# Antibody side chains at the surface of a Sulfitobacter cupin

The target is a cupin domain protein from Sulfitobacter sp. THAF37.

Target sequence: MVRRGARRTIGSNMAGLVEELLSPDLTDDFEVVHSTFQPHSRITDSVIRPTQEVGYLVSGQLEVEIEGTTHLLTPGDSFRVRGEAFRWANPFDTPAVAIWVIAPPVY

Starting antibody Fv, with its heavy chain (HC) and light chain (LC) each numbered sequentially: VH: EVQLVESGGGLIQPGGSLRLSCAASGLFFKYDVFSWVRQAPGKGLEWVSVIRPYGDTFYADSVKGRFTISRDNSKNTLYLQMNSLRAEDTAVYYCARLEGHEESWGQGTLVTVSS VL: DIQMTQSPSSLSASVGDRVTITCQASQDVNNFLNWYQQKPGKAPKLLIYDADKLQTGVPSRFSGSGSGTDFTFTISSLQPEDIATYYCQQIFYIPLTFGQGTRLEIK

Structure prediction before any mutation:
Amino acid sequence: MVRRGARRTIGSNMAGLVEELLSPDLTDDFEVVHSTFQPHSRITDSVIRPTQEVGYLVSGQLEVEIEGTTHLLTPGDSFRVRGEAFRWANPFDTPAVAIWVIAPPVY
Amino acid sequence: EVQLVESGGGLIQPGGSLRLSCAASGLFFKYDVFSWVRQAPGKGLEWVSVIRPYGDTFYADSVKGRFTISRDNSKNTLYLQMNSLRAEDTAVYYCARLEGHEESWGQGTLVTVSS
Amino acid sequence: DIQMTQSPSSLSASVGDRVTITCQASQDVNNFLNWYQQKPGKAPKLLIYDADKLQTGVPSRFSGSGSGTDFTFTISSLQPEDIATYYCQQIFYIPLTFGQGTRLEIK
């Protein structure tokens, strides 16, 4: 069990992105991540990760681009990234919060 | 004690390639953000590249397409593959672990690119 | 790209003086701003993160303030061991841009 105040931060805060590990330990073939996208944050270049990922937007709004196609996400929306070119932007005045499931947990 | 140790620097001709290594010890490598930062002789700090957990990478425009950052978590090692080297790439290259309250830097490795 | 402008470029002060260095970002970088100290022949050392938070083990005479575009780094009482070059860095947008540096010397 992981309580809200006891989450491990993943990496440093950068690009306006704050990430916390929701997975209670490292024994699974996937990890669950809580991401906060600060207002007006973005990445300008698309990235490719050697992972399969599903994201679910909890609150706020987030623009995502997957293989060149832009989608506006609102709360309750889910999406998948399977090694596709991916970038994001939060051009809005409120934080966006998403939950990610990422497999395999490689680096 | 957290330690980062760079290696692989040296003298190379323009157009050549080098691979820098950064061996990490005493830290939880899997979730760390790692960066390469360089400093030309007598000059300021210049950010080169960053790799985040799960493998997303970003580059300065001056090196994009020529340099590749990568990590091997099984060896706790960060790499910078530098191709098509130019004289302006001459610098001390530092690796750094970017944790807000627990940042660590290596000692640097010198790369000299000259005819 | 975000430009980070430090002022002054160099500074001489006496032991015990209050020293102030400023950093201006060309766009709003929230509080994603770090301050570094670099002594000759050494790697940089993080002093201040998130604009105003003191890194573990850093003396309390060092402080930071500001948000958005205007940031200030202060040494409340200059010590001889504070001779160094100081850099700011924004980490809100990629590329993660450093200021040009401020060289600090003791009179």

All structures here are computed, and each swap's effect is inferred from the modelled interface rather than measured.

## The CDR-H2 region

The first candidate, HC F58G, is predicted to be strongly deleterious. HC Phe58 rests against the target's Ile43 and Val47, whereas glycine makes no lasting contact. Removing the ring probably leaves these nonpolar side chains uncovered. The starting design remains the incumbent, the best design so far.

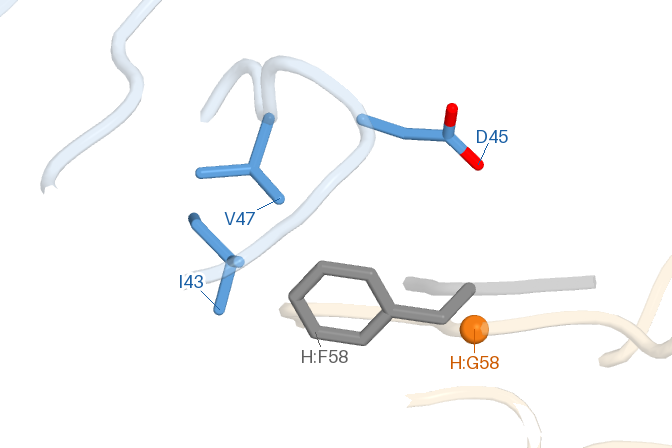
HC F58G near target Ile43, Asp45 and Val47, with the old side chain in gray, the new one in orange and target residues in blue. Dashes in these pictures mark polar contacts in a single prediction; a bond that most other predictions lack is treated as absent in the text.

HC G55I is predicted to be beneficial. Gly55 only grazes target Ile48, while isoleucine reaches target Pro50 and Val106. Nearby, HC Lys30 gains contact with target Leu26 and HC Phe28 leaves target Arg8. The likely source of the gain is added nonpolar packing where there was no side chain before. This candidate becomes the incumbent.

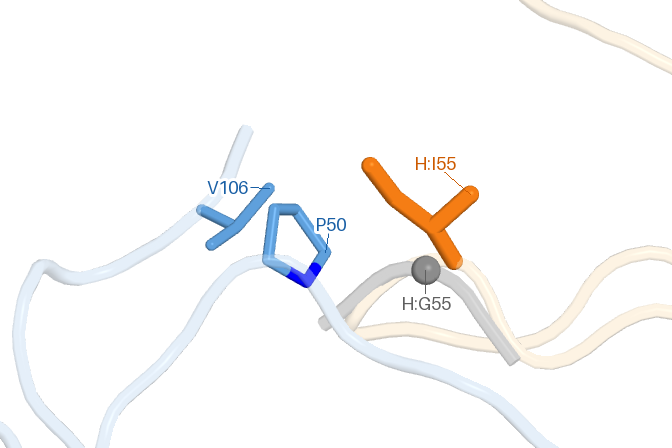
HC G55I with target Pro50 and Val106.

## The CDR-L3 loop

LC L96F is predicted to be beneficial as well. Leucine touches target Met14, and phenylalanine keeps that contact while extending to Ala15. The broader ring plausibly covers this nonpolar stretch more fully. Elsewhere, HC Phe29 settles against target Arg8 and Leu26, and the HC Gly100 backbone hydrogen-bonds to target Ser12. The swap is carried forward, so the incumbent is now HC G55I/LC L96F.

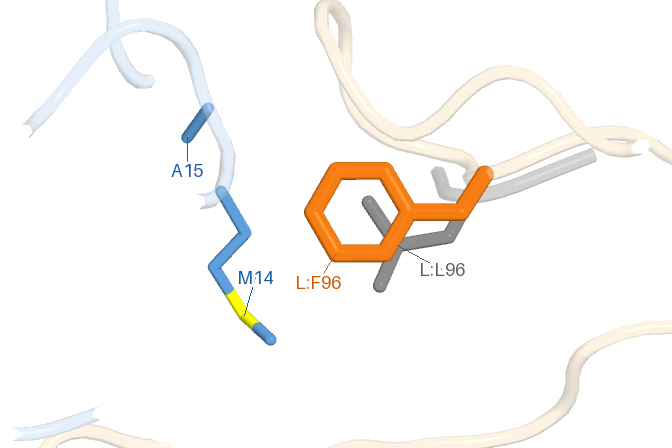
LC L96F with target Met14 and Ala15.

For LC F92Q, the predicted effect is deleterious. Phe92 lies across target Gly16, Gln38, His40 and Ser41. Glutamine replaces this packing with hydrogen bonds to Ser41 and the His40 backbone. Polar groups must give up water to form such bonds, which may be why they fail to make up for the ring. Phe92 stays.

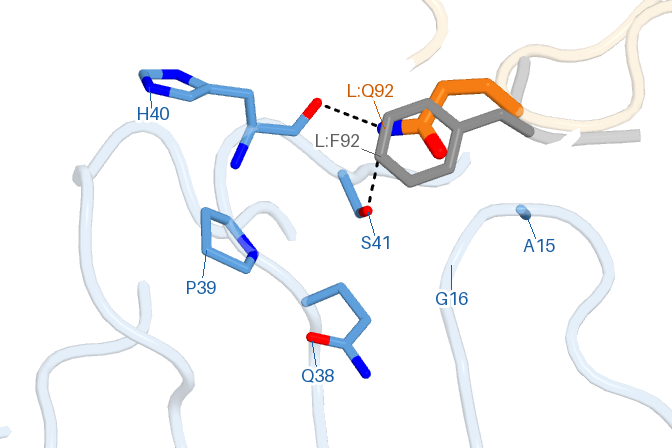
LC F92Q with target Gly16, Gln38, His40 and Ser41.

## Around target Gly11 and Gly16, and the target's C-terminus

HC Y31H, in CDR-H1, is predicted to be neutral. Tyr31 touches target Arg8, Ile10, Leu21 and Leu26, hydrogen-bonds to target Glu31, and pairs its backbone with that of target Gly11. Histidine preserves nearly all of this, trading Arg8 for target Tyr107. A smaller ring that can still donate a hydrogen bond seems an adequate substitute, but without a gain the incumbent stands.

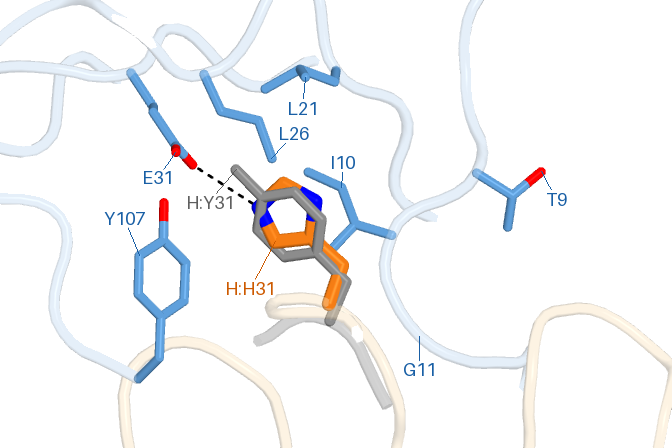
HC Y31H with target Ile10, Gly11, Leu21, Leu26, Glu31 and Tyr107.

Back in CDR-L3, LC F92S is predicted to be deleterious. Serine merely brushes target Ala15 and Gly16, giving up the ring's spread over Gln38, His40 and Ser41. Together with the glutamine result, this suggests that the site favors a broad packing surface, even though its target residues are largely polar.

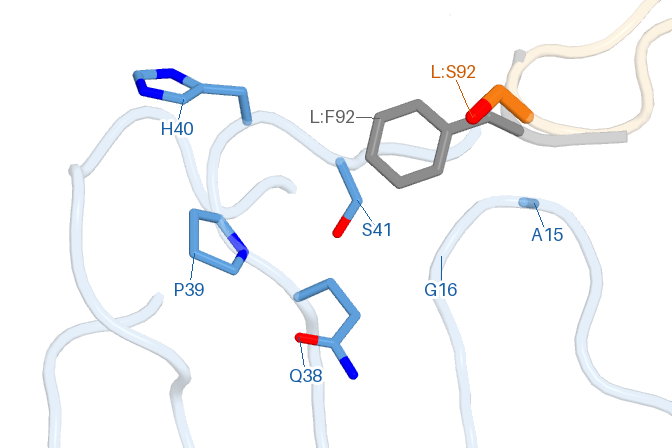
LC F92S with target Ala15, Gly16, Gln38, His40 and Ser41.

The prediction for HC Y31K is neutral. Lysine keeps the packing on target Ile10 and Leu26 and the backbone bond to Gly11, but loses Arg8, Leu21 and the hydrogen bond to target Glu31. Tyrosine, histidine and lysine all share the retained contacts, so these may be what matters most here. New packing by HC Pro53 and Tyr54 could also offset the losses. The incumbent keeps Tyr31.

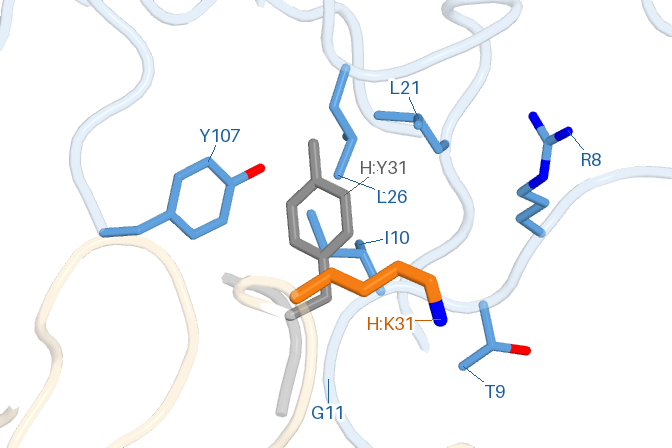
HC Y31K with target Arg8, Ile10, Gly11, Leu21 and Leu26.

HC I55Y, in CDR-H2, is also predicted to be neutral. In the incumbent, Ile55 leans on target Val106. Tyrosine does the same, and adds packing on target Tyr107 and a hydrogen bond to its backbone. Covering Val106 may supply most of the available benefit, since reaching the last residue of the chain adds no advantage. Isoleucine is retained.

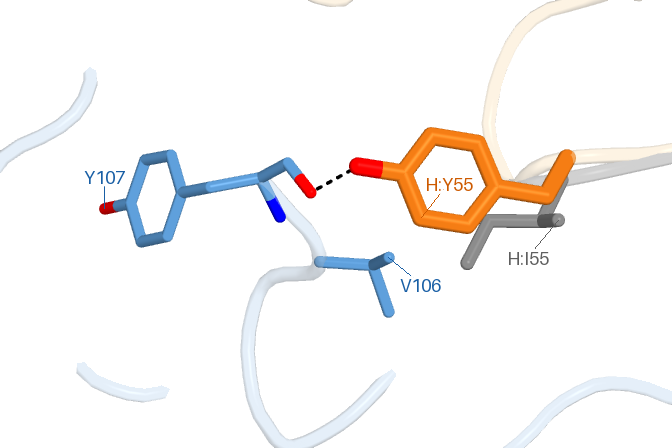
HC I55Y with target Val106 and Tyr107.

In CDR-L1, the candidate LC F32V is predicted to be neutral. Phe32 contacts target Asn13, Met14, Gly16 and Gln38, while valine only skims Asn13 and Gln38. The HC Gly100 bond to target Ser12 disappears too. LC Asp50 gains a hydrogen bond to Asn13, which may compensate, but the contacts do not fully explain this tolerance. The swap is not kept.

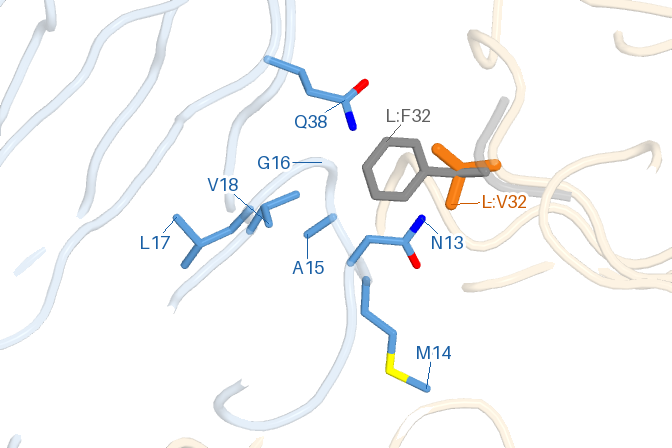
LC F32V with target Asn13, Met14, Gly16 and Gln38.

## Around target Arg49, Met14 and Glu19

Enlarging a CDR-H2 ring with HC Y54W is predicted to be neutral. Tyr54 hydrogen-bonds to target Glu31 and lies against Arg49 and Ile102. Tryptophan maintains these interactions, adds target Ile10 and Val33, and bonds to target Tyr107 through its backbone. Either aromatic hydrogen-bond donor appears to suit the site, and Tyr54 stays.

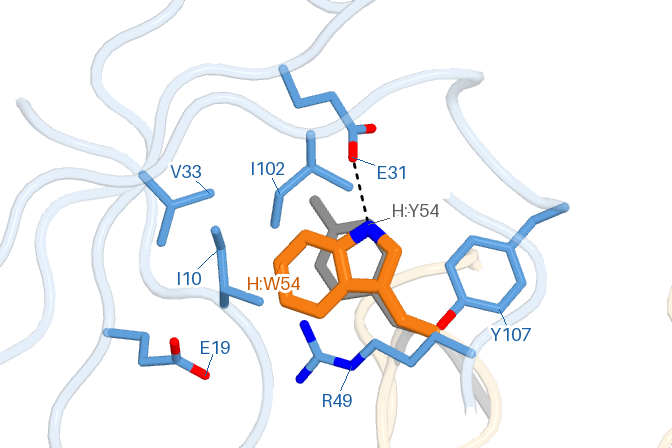
HC Y54W with target Ile10, Glu31, Val33, Arg49, Ile102 and Tyr107.

HC D56N is predicted to be strongly deleterious. Asp56 touches target Val47 and forms a salt bridge with target Arg49. Asparagine has almost the same shape and still touches Val47, but it is uncharged and the bridge is gone. Some CDR-H1 contacts also lapse, yet the close match in shape points to the lost charge as the main cause.

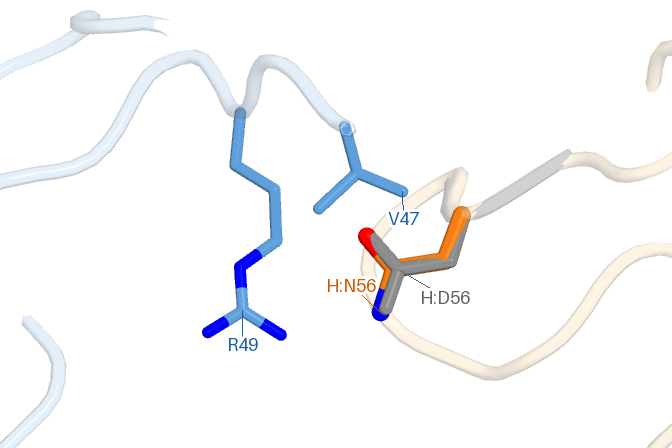
HC D56N with target Val47 and Arg49.

In CDR-H1, HC V33F is likewise predicted to be strongly deleterious. Valine and phenylalanine both contact target Gly11, Ser12 and Met14, so the position's own partners do not explain the result. However, HC Arg52 loses its hydrogen bond to the Ser12 backbone and its packing on Met14, and HC Tyr31 leaves target Arg8. The ring probably crowds a space that valine already fills.

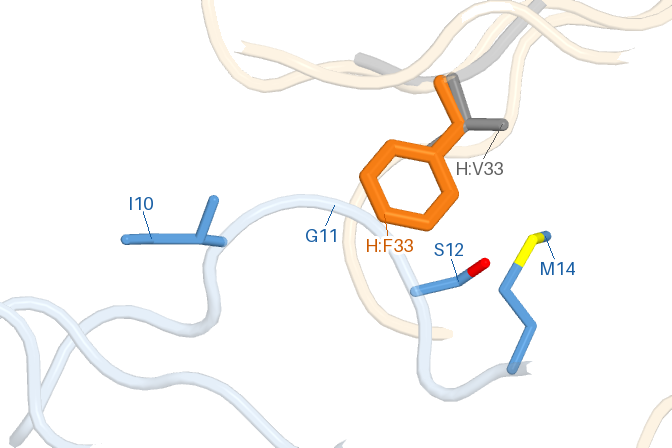
HC V33F with target Gly11, Ser12 and Met14.

Adding a hydroxyl in CDR-L3, through LC F96Y, is predicted to be deleterious. Tyrosine still meets target Met14 but no longer Ala15. HC Arg52 also loses its salt bridge with target Glu19, and both it and HC Gly100 lose their bonds to target Ser12. A polar tip may be hard to accommodate here, disturbing the surrounding interactions. Phe96 remains.

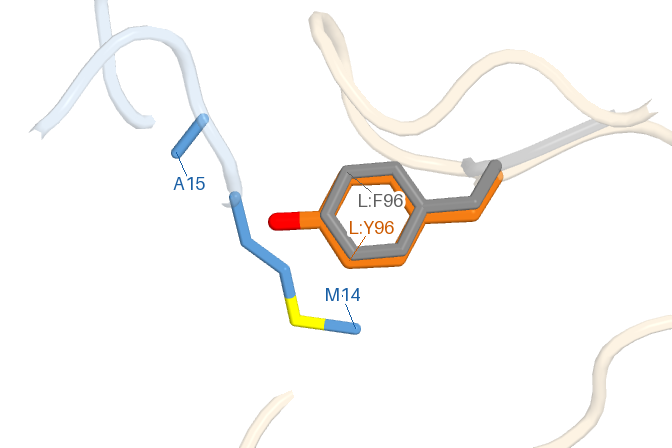
LC F96Y with target Met14 and Ala15.

The CDR-H2 swap HC P53Y is predicted to be deleterious. Tyrosine keeps proline's contacts with target Ile10 and Gly11 and adds a hydrogen bond to target Glu19. Meanwhile HC Ile55 leaves target Val106, and HC Arg52 loses its bond to the Ser12 backbone. Replacing a compact, rigid residue with a bulky one may shift the loop enough to outweigh the new bond.

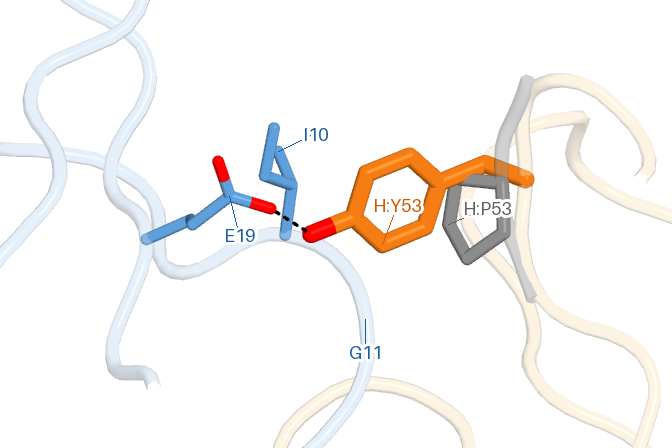
HC P53Y with target Ile10, Gly11 and Glu19.

## The target's Ile43 patch and the CDR-H1 edge

HC F58W is predicted to be neutral. Like phenylalanine, tryptophan covers target Ile43, although it exchanges Val47 for Met14 and Ala15. LC Ile94 also comes to rest on Ile43. A different aromatic ring seems able to serve here, but it does not displace the incumbent.

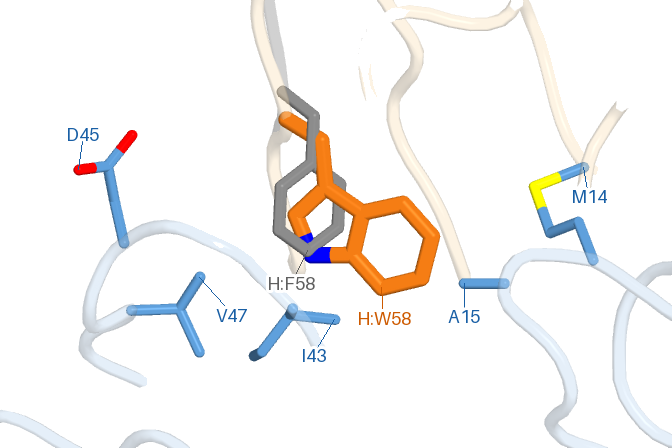
HC F58W with target Met14, Ala15, Ile43 and Val47.

With HC F58V, the predicted effect is strongly deleterious. Valine holds neither target Ile43 nor Val47, and makes no other persistent contact. The wider interface shifts too, with HC Tyr31 losing target Arg8, Leu21 and Leu26. Being hydrophobic is apparently not enough when the side chain is too short to reach.

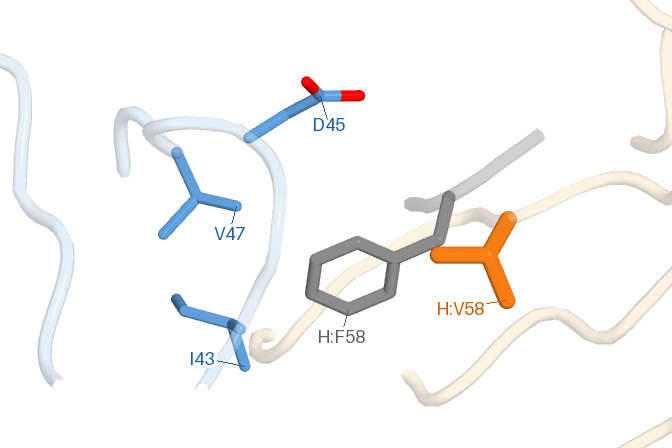
HC F58V with target Ile43, Asp45 and Val47.

HC F58M is predicted to be deleterious, though less severely than valine. Methionine makes only glancing contact with target Ala15 and Ile43, in place of the ring's packing on Ile43 and Val47. Its length may recover some reach, but a thin, flexible chain probably cannot match a flat aromatic face. Phe58 is retained.

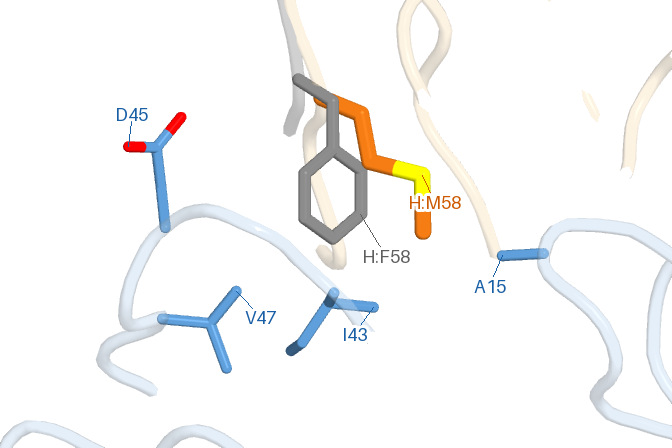
HC F58M with target Ala15, Ile43 and Val47.

HC F29Q is predicted to be neutral. Phe29 touches target Arg8 and Leu26, and glutamine keeps no stable hold on the target. The ring's contacts also vanish in the neutral swaps at HC position 31, which suggests that they contribute little. The incumbent is unchanged.

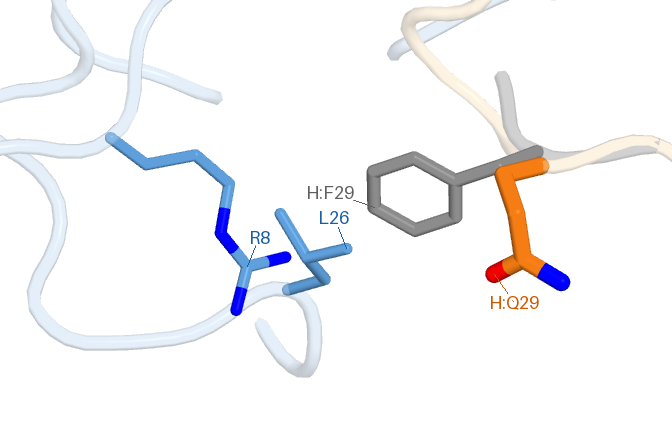
HC F29Q with target Arg8 and Leu26.

## The resulting interface

The best design overall is HC G55I/LC L96F. It is predicted to be a large improvement on the start, and its interface is modelled with confidence.

Final sequence: VH: EVQLVESGGGLIQPGGSLRLSCAASGLFFKYDVFSWVRQAPGKGLEWVSVIRPYIDTFYADSVKGRFTISRDNSKNTLYLQMNSLRAEDTAVYYCARLEGHEESWGQGTLVTVSS VL: DIQMTQSPSSLSASVGDRVTITCQASQDVNNFLNWYQQKPGKAPKLLIYDADKLQTGVPSRFSGSGSGTDFTFTISSLQPEDIATYYCQQIFYIPFTFGQGTRLEIK

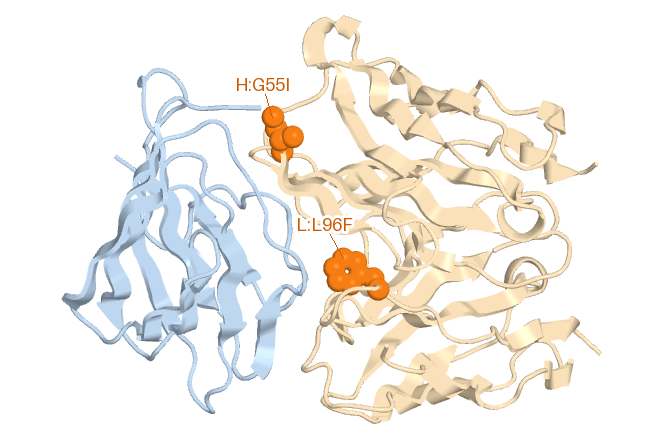
The whole final complex, with the target in pale blue, the binder in pale orange and the side chains that differ from the start as orange spheres.

## What this target wants from a binder

The predictions favor an interface anchored by CDR-H2 and CDR-L3. HC position 56 needs a negative charge opposite target Arg49, and HC position 58 needs an aromatic ring, phenylalanine or tryptophan, over target Ile43. At HC position 55, a sizeable side chain such as isoleucine or tyrosine should cover target Val106. Phenylalanine is preferred both at LC position 96, against target Met14 and Ala15, and at LC position 92, across target Gly16, Gln38, His40 and Ser41.

Along the target's Ile10 to Met14 stretch, the models favor keeping HC Val33 and Pro53 compact. HC positions 29 and 31 and LC position 32 tolerate the swaps tried, and HC position 54 accepts either tyrosine or tryptophan.

The changes predicted to hurt, and so best avoided, are neutralizing HC Asp56, removing the ring at HC position 58 or LC position 92, adding a hydroxyl to LC Phe96, and placing bulky rings at HC positions 33 or 53.